# A nanobody against vibriobactin-specific isochorismatase

Target, vibriobactin-specific isochorismatase: MARKVQAAGSLVSRDDCVLIVIDVQEKLMPVISGKKEVAENVIRLARFAGIAGIPVVITEQEKLGPTLPEVKKELAAVRPIPKVHFNCFSCKEFQDEISRIDRPTLILAGVEAHICVLQTALHGLGEYEVHVVSDAVSSRAPDNRKTALERMKQYGATITSTEMFIYEILRKAGTDEFRATLPLVK

Starting nanobody: EVQLLESGGGEVQPGGSLRLSCAASGFTLGKKVMSWYRQAPGKQREWVSVINRRGSTTYAESVKGRFTISRDNAKNTLYLQMSSLRAEDTAVYYCAKMKGLDDDGITFYWGQGTLVTVKP

This is the structural model for those sequences.
Amino acid sequence: MARKVQAAGSLVSRDDCVLIVIDVQEKLMPVISGKKEVAENVIRLARFAGIAGIPVVITEQEKLGPTLPEVKKELAAVRPIPKVHFNCFSCKEFQDEISRIDRPTLILAGVEAHICVLQTALHGLGEYEVHVVSDAVSSRAPDNRKTALERMKQYGATITSTEMFIYEILRKAGTDEFRATLPLVK
Amino acid sequence: EVQLLESGGGEVQPGGSLRLSCAASGFTLGKKVMSWYRQAPGKQREWVSVINRRGSTTYAESVKGRFTISRDNAKNTLYLQMSSLRAEDTAVYYCAKMKGLDDDGITFYWGQGTLVTVKP
């Protein structure tokens, strides 16, 4: 199925994207650099996705425990997809769900930036526009996060931030949606 | 069938300019991430520049400010405008279409390459 082609330089549309929350899990997050900020930004993205009607996919690496309760609370209706591969696209269930959602832009958040996020981004770039939310991804070592973001950008990913993504979808102030979103960006 | 054909290479004096072209067939170039790589004799192939589906561009530090990646979607052609050329830019230049990631690593469709020689 041919994907909708976005115009060069255009802002992301809510109808064209899917949020992917990668491996934000109880046994992994305690060792992640910047874990508090990452978790907070994932929560902001999850709540915003609910406001904007953006579909969300959650993955869980096996043996690392469940997705953080504070994140899962915001995504109660979303069943996490368990996986053993680092590249999410190597998991058939993930591949099927992304295909069913059928959106041309992947919005990536989660951990670890240099492992599962990186490999998923590199695979996705073959057929998708890939945006990586830089303040919602991290690794145990800060240098691994830094190197991963540089590498993803080198291969054509768009590096964004939680606030950049939210405002890009919103486009203007003064709407009911903007008002509902303000608590997430303060 | 994906095919990539590079052209425009040649000999040039230091400080000179060249424009490389990559004619694509078997896919719509403007809908894909496209890259330029280069390989100097005896060295590994190295990344030069990328243009993504939205038209955003990124460059290796060694070429930033001197090289410009672009495309013409009507002609299904990728370009690399090279200026202020230096001896270390001597290499075979390859057009690449990213295919994805598999068990053996990142995969590309490659062209046959075009040689750029910057005279000493």

The site combines the target's N-terminal loop, a helical stretch from Q119 to E127, neighbouring strand residues E129, H131 and T158, and a helix end around Y155 and G156. The nanobody meets it with all three CDR loops and part of its framework. Residues are numbered sequentially along each chain, without an antibody numbering scheme.

All structures and outcomes here are computed predictions, plausible but untested by experiment. Each trial makes one mutation in the template, meaning the best nanobody design so far.

## CDR3 and CDR1 against the helices

What does L101I do in CDR3?

The modelled interface deteriorates. The binder's L101 rests against target Q119 and H123 and makes a backbone hydrogen bond to H123. The isoleucine variant cannot be placed reliably, so there are no new contacts to compare. Since the two side chains are the same size, shape may be what matters.

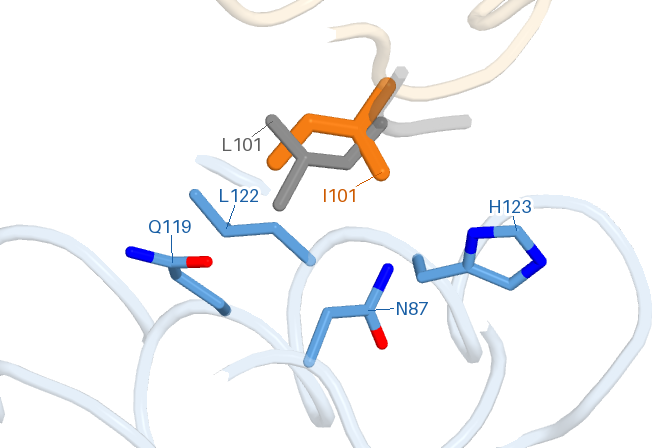
L101I beside target Q119, L122 and H123, with the old side chain gray, the new one orange and the target's residues blue. These views use one predicted model apiece and draw its polar contacts as dashes; the discussion ignores those that don't recur across predictions.

What happens with I106V, further along CDR3?

The modelled interface improves, and V106 enters the template. Both isoleucine and valine lie against target L122 and Y155, so the contacts alone do not explain the gain. Valine, one carbon smaller, may fit this hydrophobic patch more comfortably.

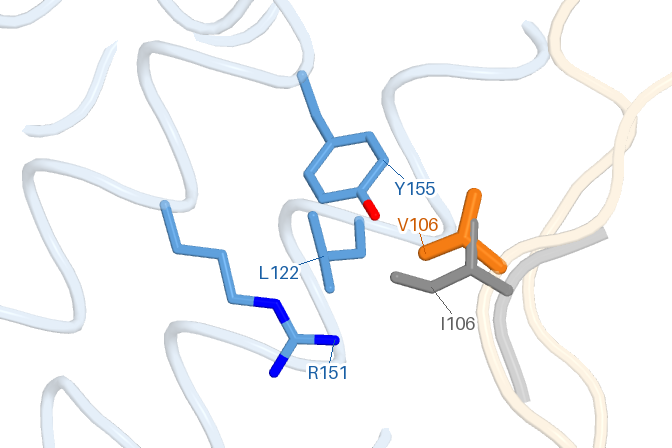
I106V with target L122, R151 and Y155.

How does V33Y in CDR1 fare?

It makes the modelled interface deteriorate sharply, so V33 stays. The valine only grazes target L125, Y155 and G156, and with tyrosine no dependable arrangement of the complex emerges. A likely reading is that this position has too little room for an aromatic ring.

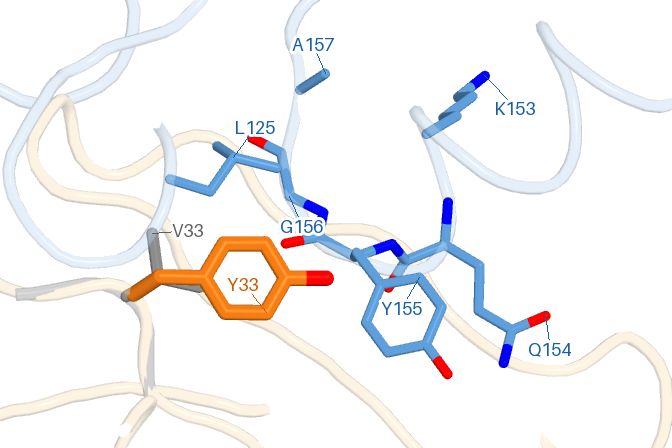
V33Y, with the variant laid onto the earlier design's pose, near target L125, Y155 and G156.

## CDR2 and CDR1 around target E127 and E129

What follows from R53I in CDR2?

The modelled interface is essentially unchanged, and the template keeps R53. Arginine touches target Y128 and E129, with hydrogen bonds involving the backbone at E127 and E129. Isoleucine gives up those bonds and sits against target V5 and E129. Its nonpolar contact may roughly repay the polar losses.

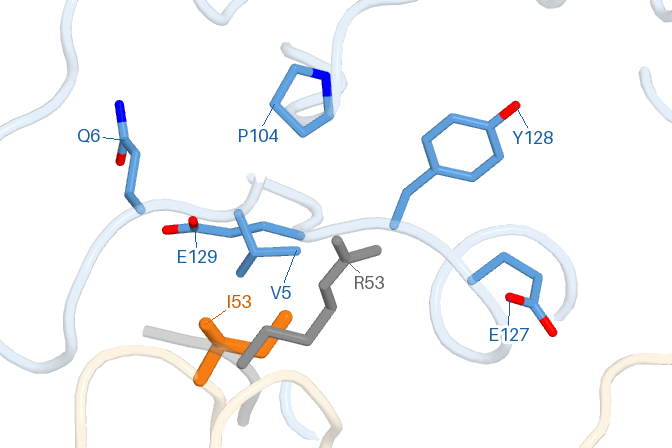
R53I among target V5, E127, Y128 and E129.

And R54T, one residue along?

Here the modelled interface deteriorates. The binder's R54 hydrogen-bonds to target Q6 and the backbone of S10 and L11, lies along E129 and H131, and forms a salt bridge with E129. Threonine merely touches S10 and E129. It probably lacks the reach and charge to link the target's loop and strand.

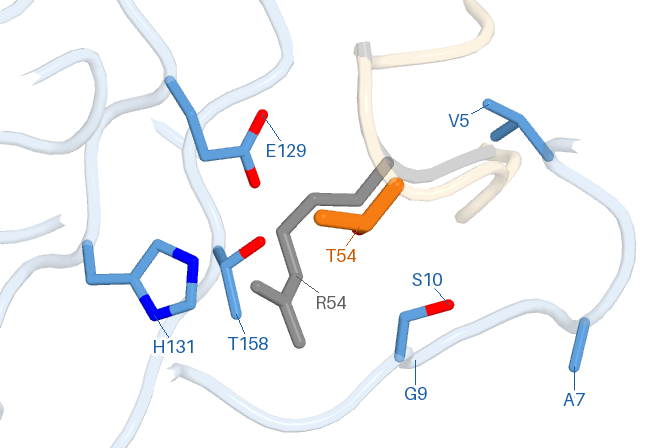
R54T with target G9, S10, E129 and H131.

What is the effect of K32Y in CDR1?

This mutation improves the modelled interface and is carried forward. Lysine's salt bridge with target E127 gives way to tyrosine resting against the same residue, while the binder's M98 gains contact with target G126. Salt bridges near solvent often contribute little, because both charges are well hydrated when apart, so a broad ring may be worth more here.

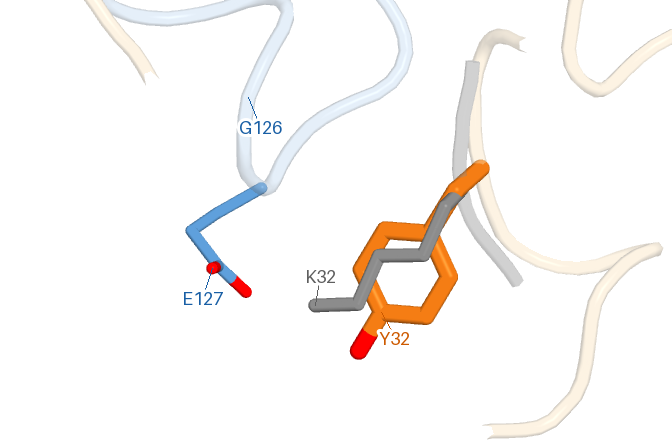
K32Y next to target G126 and E127.

## Along the target from Q119 to E129

What comes of L101Q in CDR3?

The modelled interface deteriorates, and leucine remains. Glutamine preserves the contact and backbone hydrogen bond with target H123 but touches L122 in place of Q119. Elsewhere, the binder's R54 gains a salt bridge with target E168. The result suggests that a polar amide suits this spot less well than leucine's hydrocarbon tip.

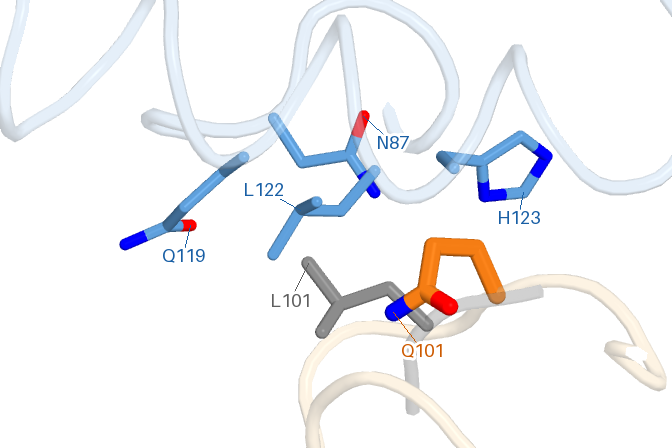
L101Q with target N87, Q119, L122 and H123.

How does the design respond to M98I, also in CDR3?

Its modelled interface improves, and the template takes I98. Methionine touches target L122, L125, G126 and Y155, and isoleucine retains all but L122. The binder's K97 gains a hydrogen bond to the backbone of target G126, while its R54 loses a contact with target L11. The shorter, stiffer side chain may help seat the base of CDR3 against the helix.

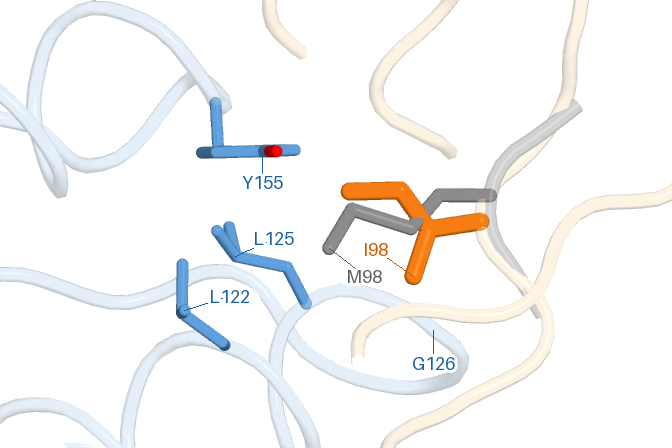
M98I facing target L122, L125, G126 and Y155.

What does R53V do in CDR2?

It improves the modelled interface, so V53 is kept. In this template, arginine lies against target E129 and forms a salt bridge with it. Valine loses the bridge but touches both E129 and Q6, and the binder's R54 also settles against target Q6. Since isoleucine makes no clear difference in an earlier template, valine's compactness may matter more than hydrophobicity alone.

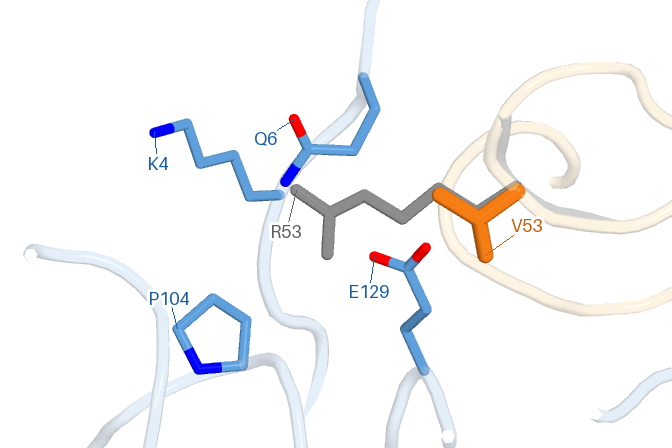
R53V with target K4, Q6, P104 and E129.

What happens when I98F puts a ring in CDR3?

The modelled interface deteriorates severely. Phenylalanine keeps isoleucine's contacts with target L125, G126 and Y155 and adds L122. The binder's N52 and L101 also gain contact with target G156 and L122, respectively. However, its Y32 leaves target G126 and E127, and its K97 loses the hydrogen bond to G126. The ring seems to fit only at its neighbours' expense.

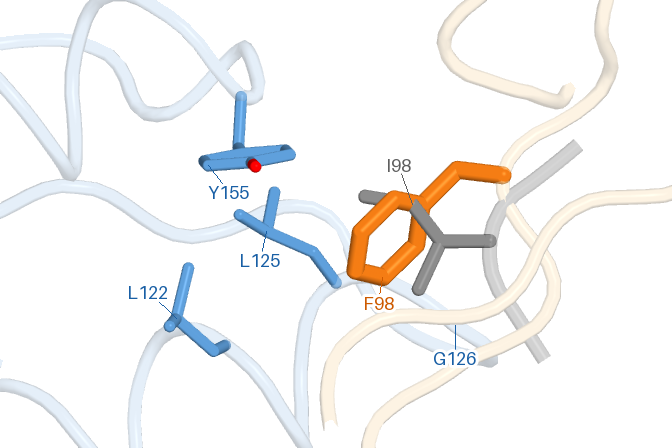
I98F beside target L122, L125, G126 and Y155.

## The helix ends near target Y155 and G126

How does V106F in CDR3 turn out?

With phenylalanine, the modelled interface deteriorates. The target partners are still L122 and Y155, so the contacts offer no direct explanation. Valine outperforms both isoleucine and phenylalanine here, which points to a space suited to a small hydrophobic side chain.

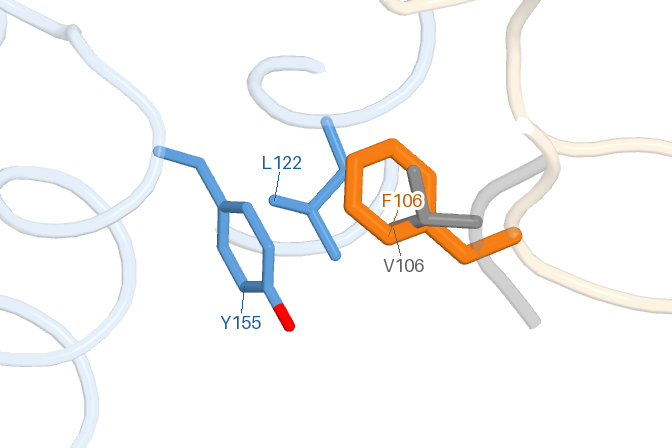
V106F against target L122 and Y155.

What if Y32K returns lysine to CDR1?

The modelled interface deteriorates, and Y32 stays. Tyrosine rests on target G126 and E127, whereas lysine makes a salt bridge with E127 and a hydrogen bond to its backbone. The binder's K97 also pairs with E127, and its N52 gains contact and a hydrogen bond with target G156, while its K31 loses target K4. Both directions of this swap thus favor the ring, despite the polar bonds that come with lysine.

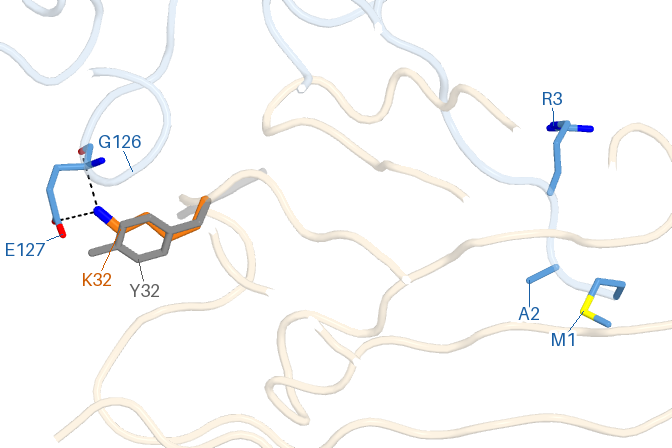
Y32K with target R3, G126 and E127.

What does V50G do at the start of CDR2?

A large deterioration of the modelled interface follows. Valine sits against target G156, while glycine makes no lasting contact. The binder's N52 picks up G156 and bonds to its backbone, but K31 and V53 of the binder lose their contacts with the target's K4, V5 and Q6. Removing the side chain probably leaves a gap and may loosen the surrounding loops.

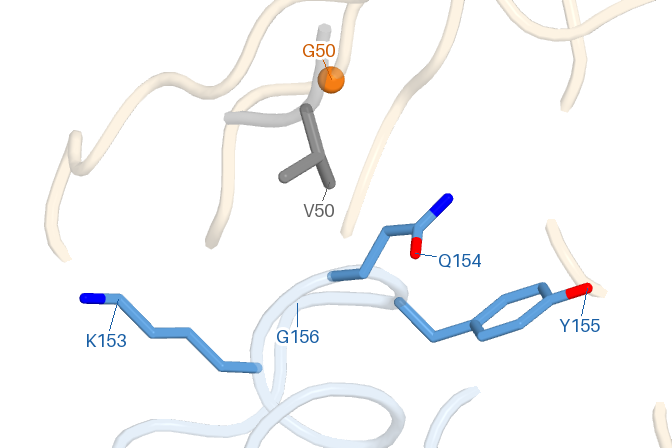
V50G near target K153, Q154, Y155 and G156.

## CDR3 and CDR2 across the site

What is the outcome of L101P in CDR3?

The modelled interface deteriorates markedly. Leucine touches target N87, Q119 and H123, whereas proline touches F89 and H123 and loses the backbone hydrogen bond. The binder's G105 bonds to H123 instead, while its Y32, V53 and I98 lose target E127, Q6 and Y155, respectively. Proline has no backbone NH and restricts the chain, so it may reshape CDR3 and shift the whole binder.

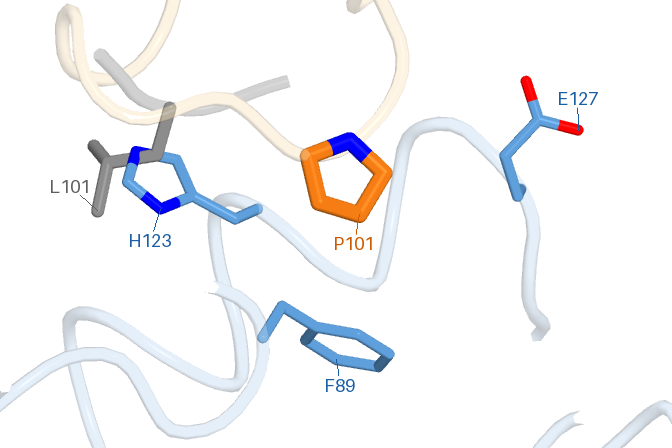
L101P, with the old binder laid onto the new pose, beside target F89, H123 and E127.

How does R54Q in CDR2 compare with the template?

It causes the modelled interface to deteriorate greatly. Glutamine keeps the backbone pairing with target G9, still touches E129, and hydrogen-bonds to E129, T158 and the backbone of S10. Gone are arginine's salt bridge with E129 and its links to target Q6, L11 and V12. The binder's V53 also loses Q6, though its N52 gains target G156. As with threonine, a shorter, neutral side chain appears unable to replace arginine.

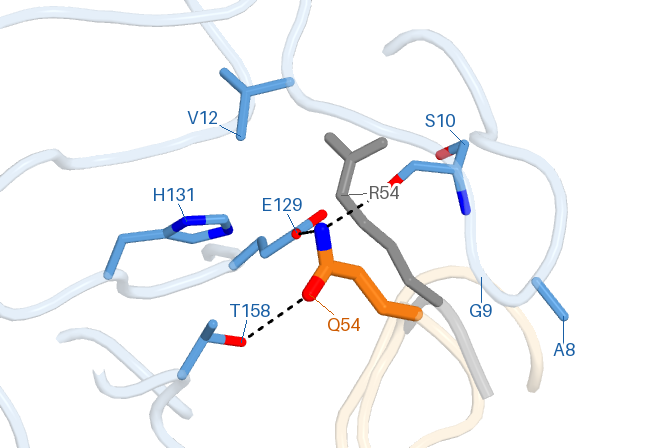
R54Q among target G9, S10, V12, E129 and T158.

What does I98Q change in CDR3?

The modelled interface deteriorates, leaving I98 in the template. Of isoleucine's target partners, L125, G126 and Y155, glutamine retains only Y155. The binder's Y32 loses target G126 and E127 and its L101 loses target N87, although its N52 gains target G156. Taken with methionine and phenylalanine, this suggests that the position needs a side chain both nonpolar and compact.

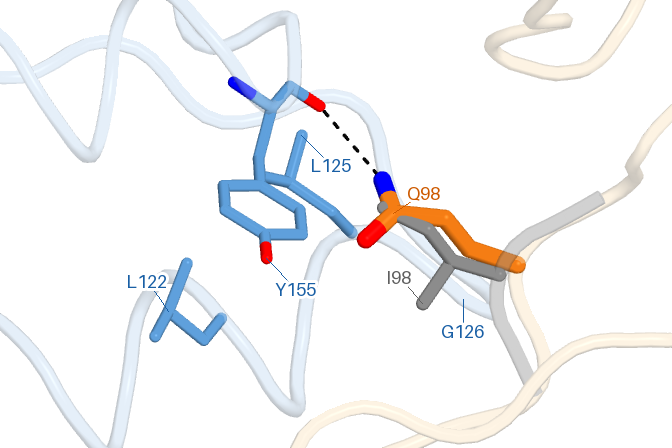
I98Q with target L122, L125, G126 and Y155.

## The whole interface

The best design carries K32Y, R53V, M98I and I106V, and its modelled interface is confidently predicted and greatly improved over the start.

Its sequence is: EVQLLESGGGEVQPGGSLRLSCAASGFTLGKYVMSWYRQAPGKQREWVSVINVRGSTTYAESVKGRFTISRDNAKNTLYLQMSSLRAEDTAVYYCAKIKGLDDDGVTFYWGQGTLVTVKP

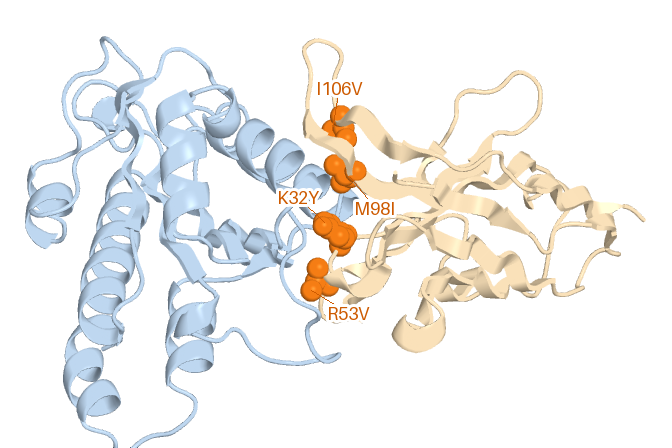
The whole final complex, with the target pale blue, the binder pale orange and the side chains that differ from the start as orange spheres.

What does this target want from a binder?

Along the helices, the predictions favor closely fitted aliphatic side chains in CDR3. These are isoleucine at 98 against target L125, G126 and Y155, valine at 106 against target L122 and Y155, and leucine at 101, with its backbone bond to target H123. In CDR1, they favor tyrosine at 32 over target G126 and E127.

In CDR2, they favor the long, positive arginine at 54, which links the target's N-terminal loop to E129, with a compact valine at 53. Valines at binder positions 33 and 50 cover target G156. The binder's K31, W47, N52, K97 and F108 also make contact, but no trial varies them.

The predictions disfavor aromatic rings at 33, 98 and 106, glutamine at 98 or 101, isoleucine or proline at 101, glycine at 50, and shorter neutral residues at 54. Overall, they reward side chains that fit while leaving their neighbours in place, even over alternatives that add contacts or salt bridges.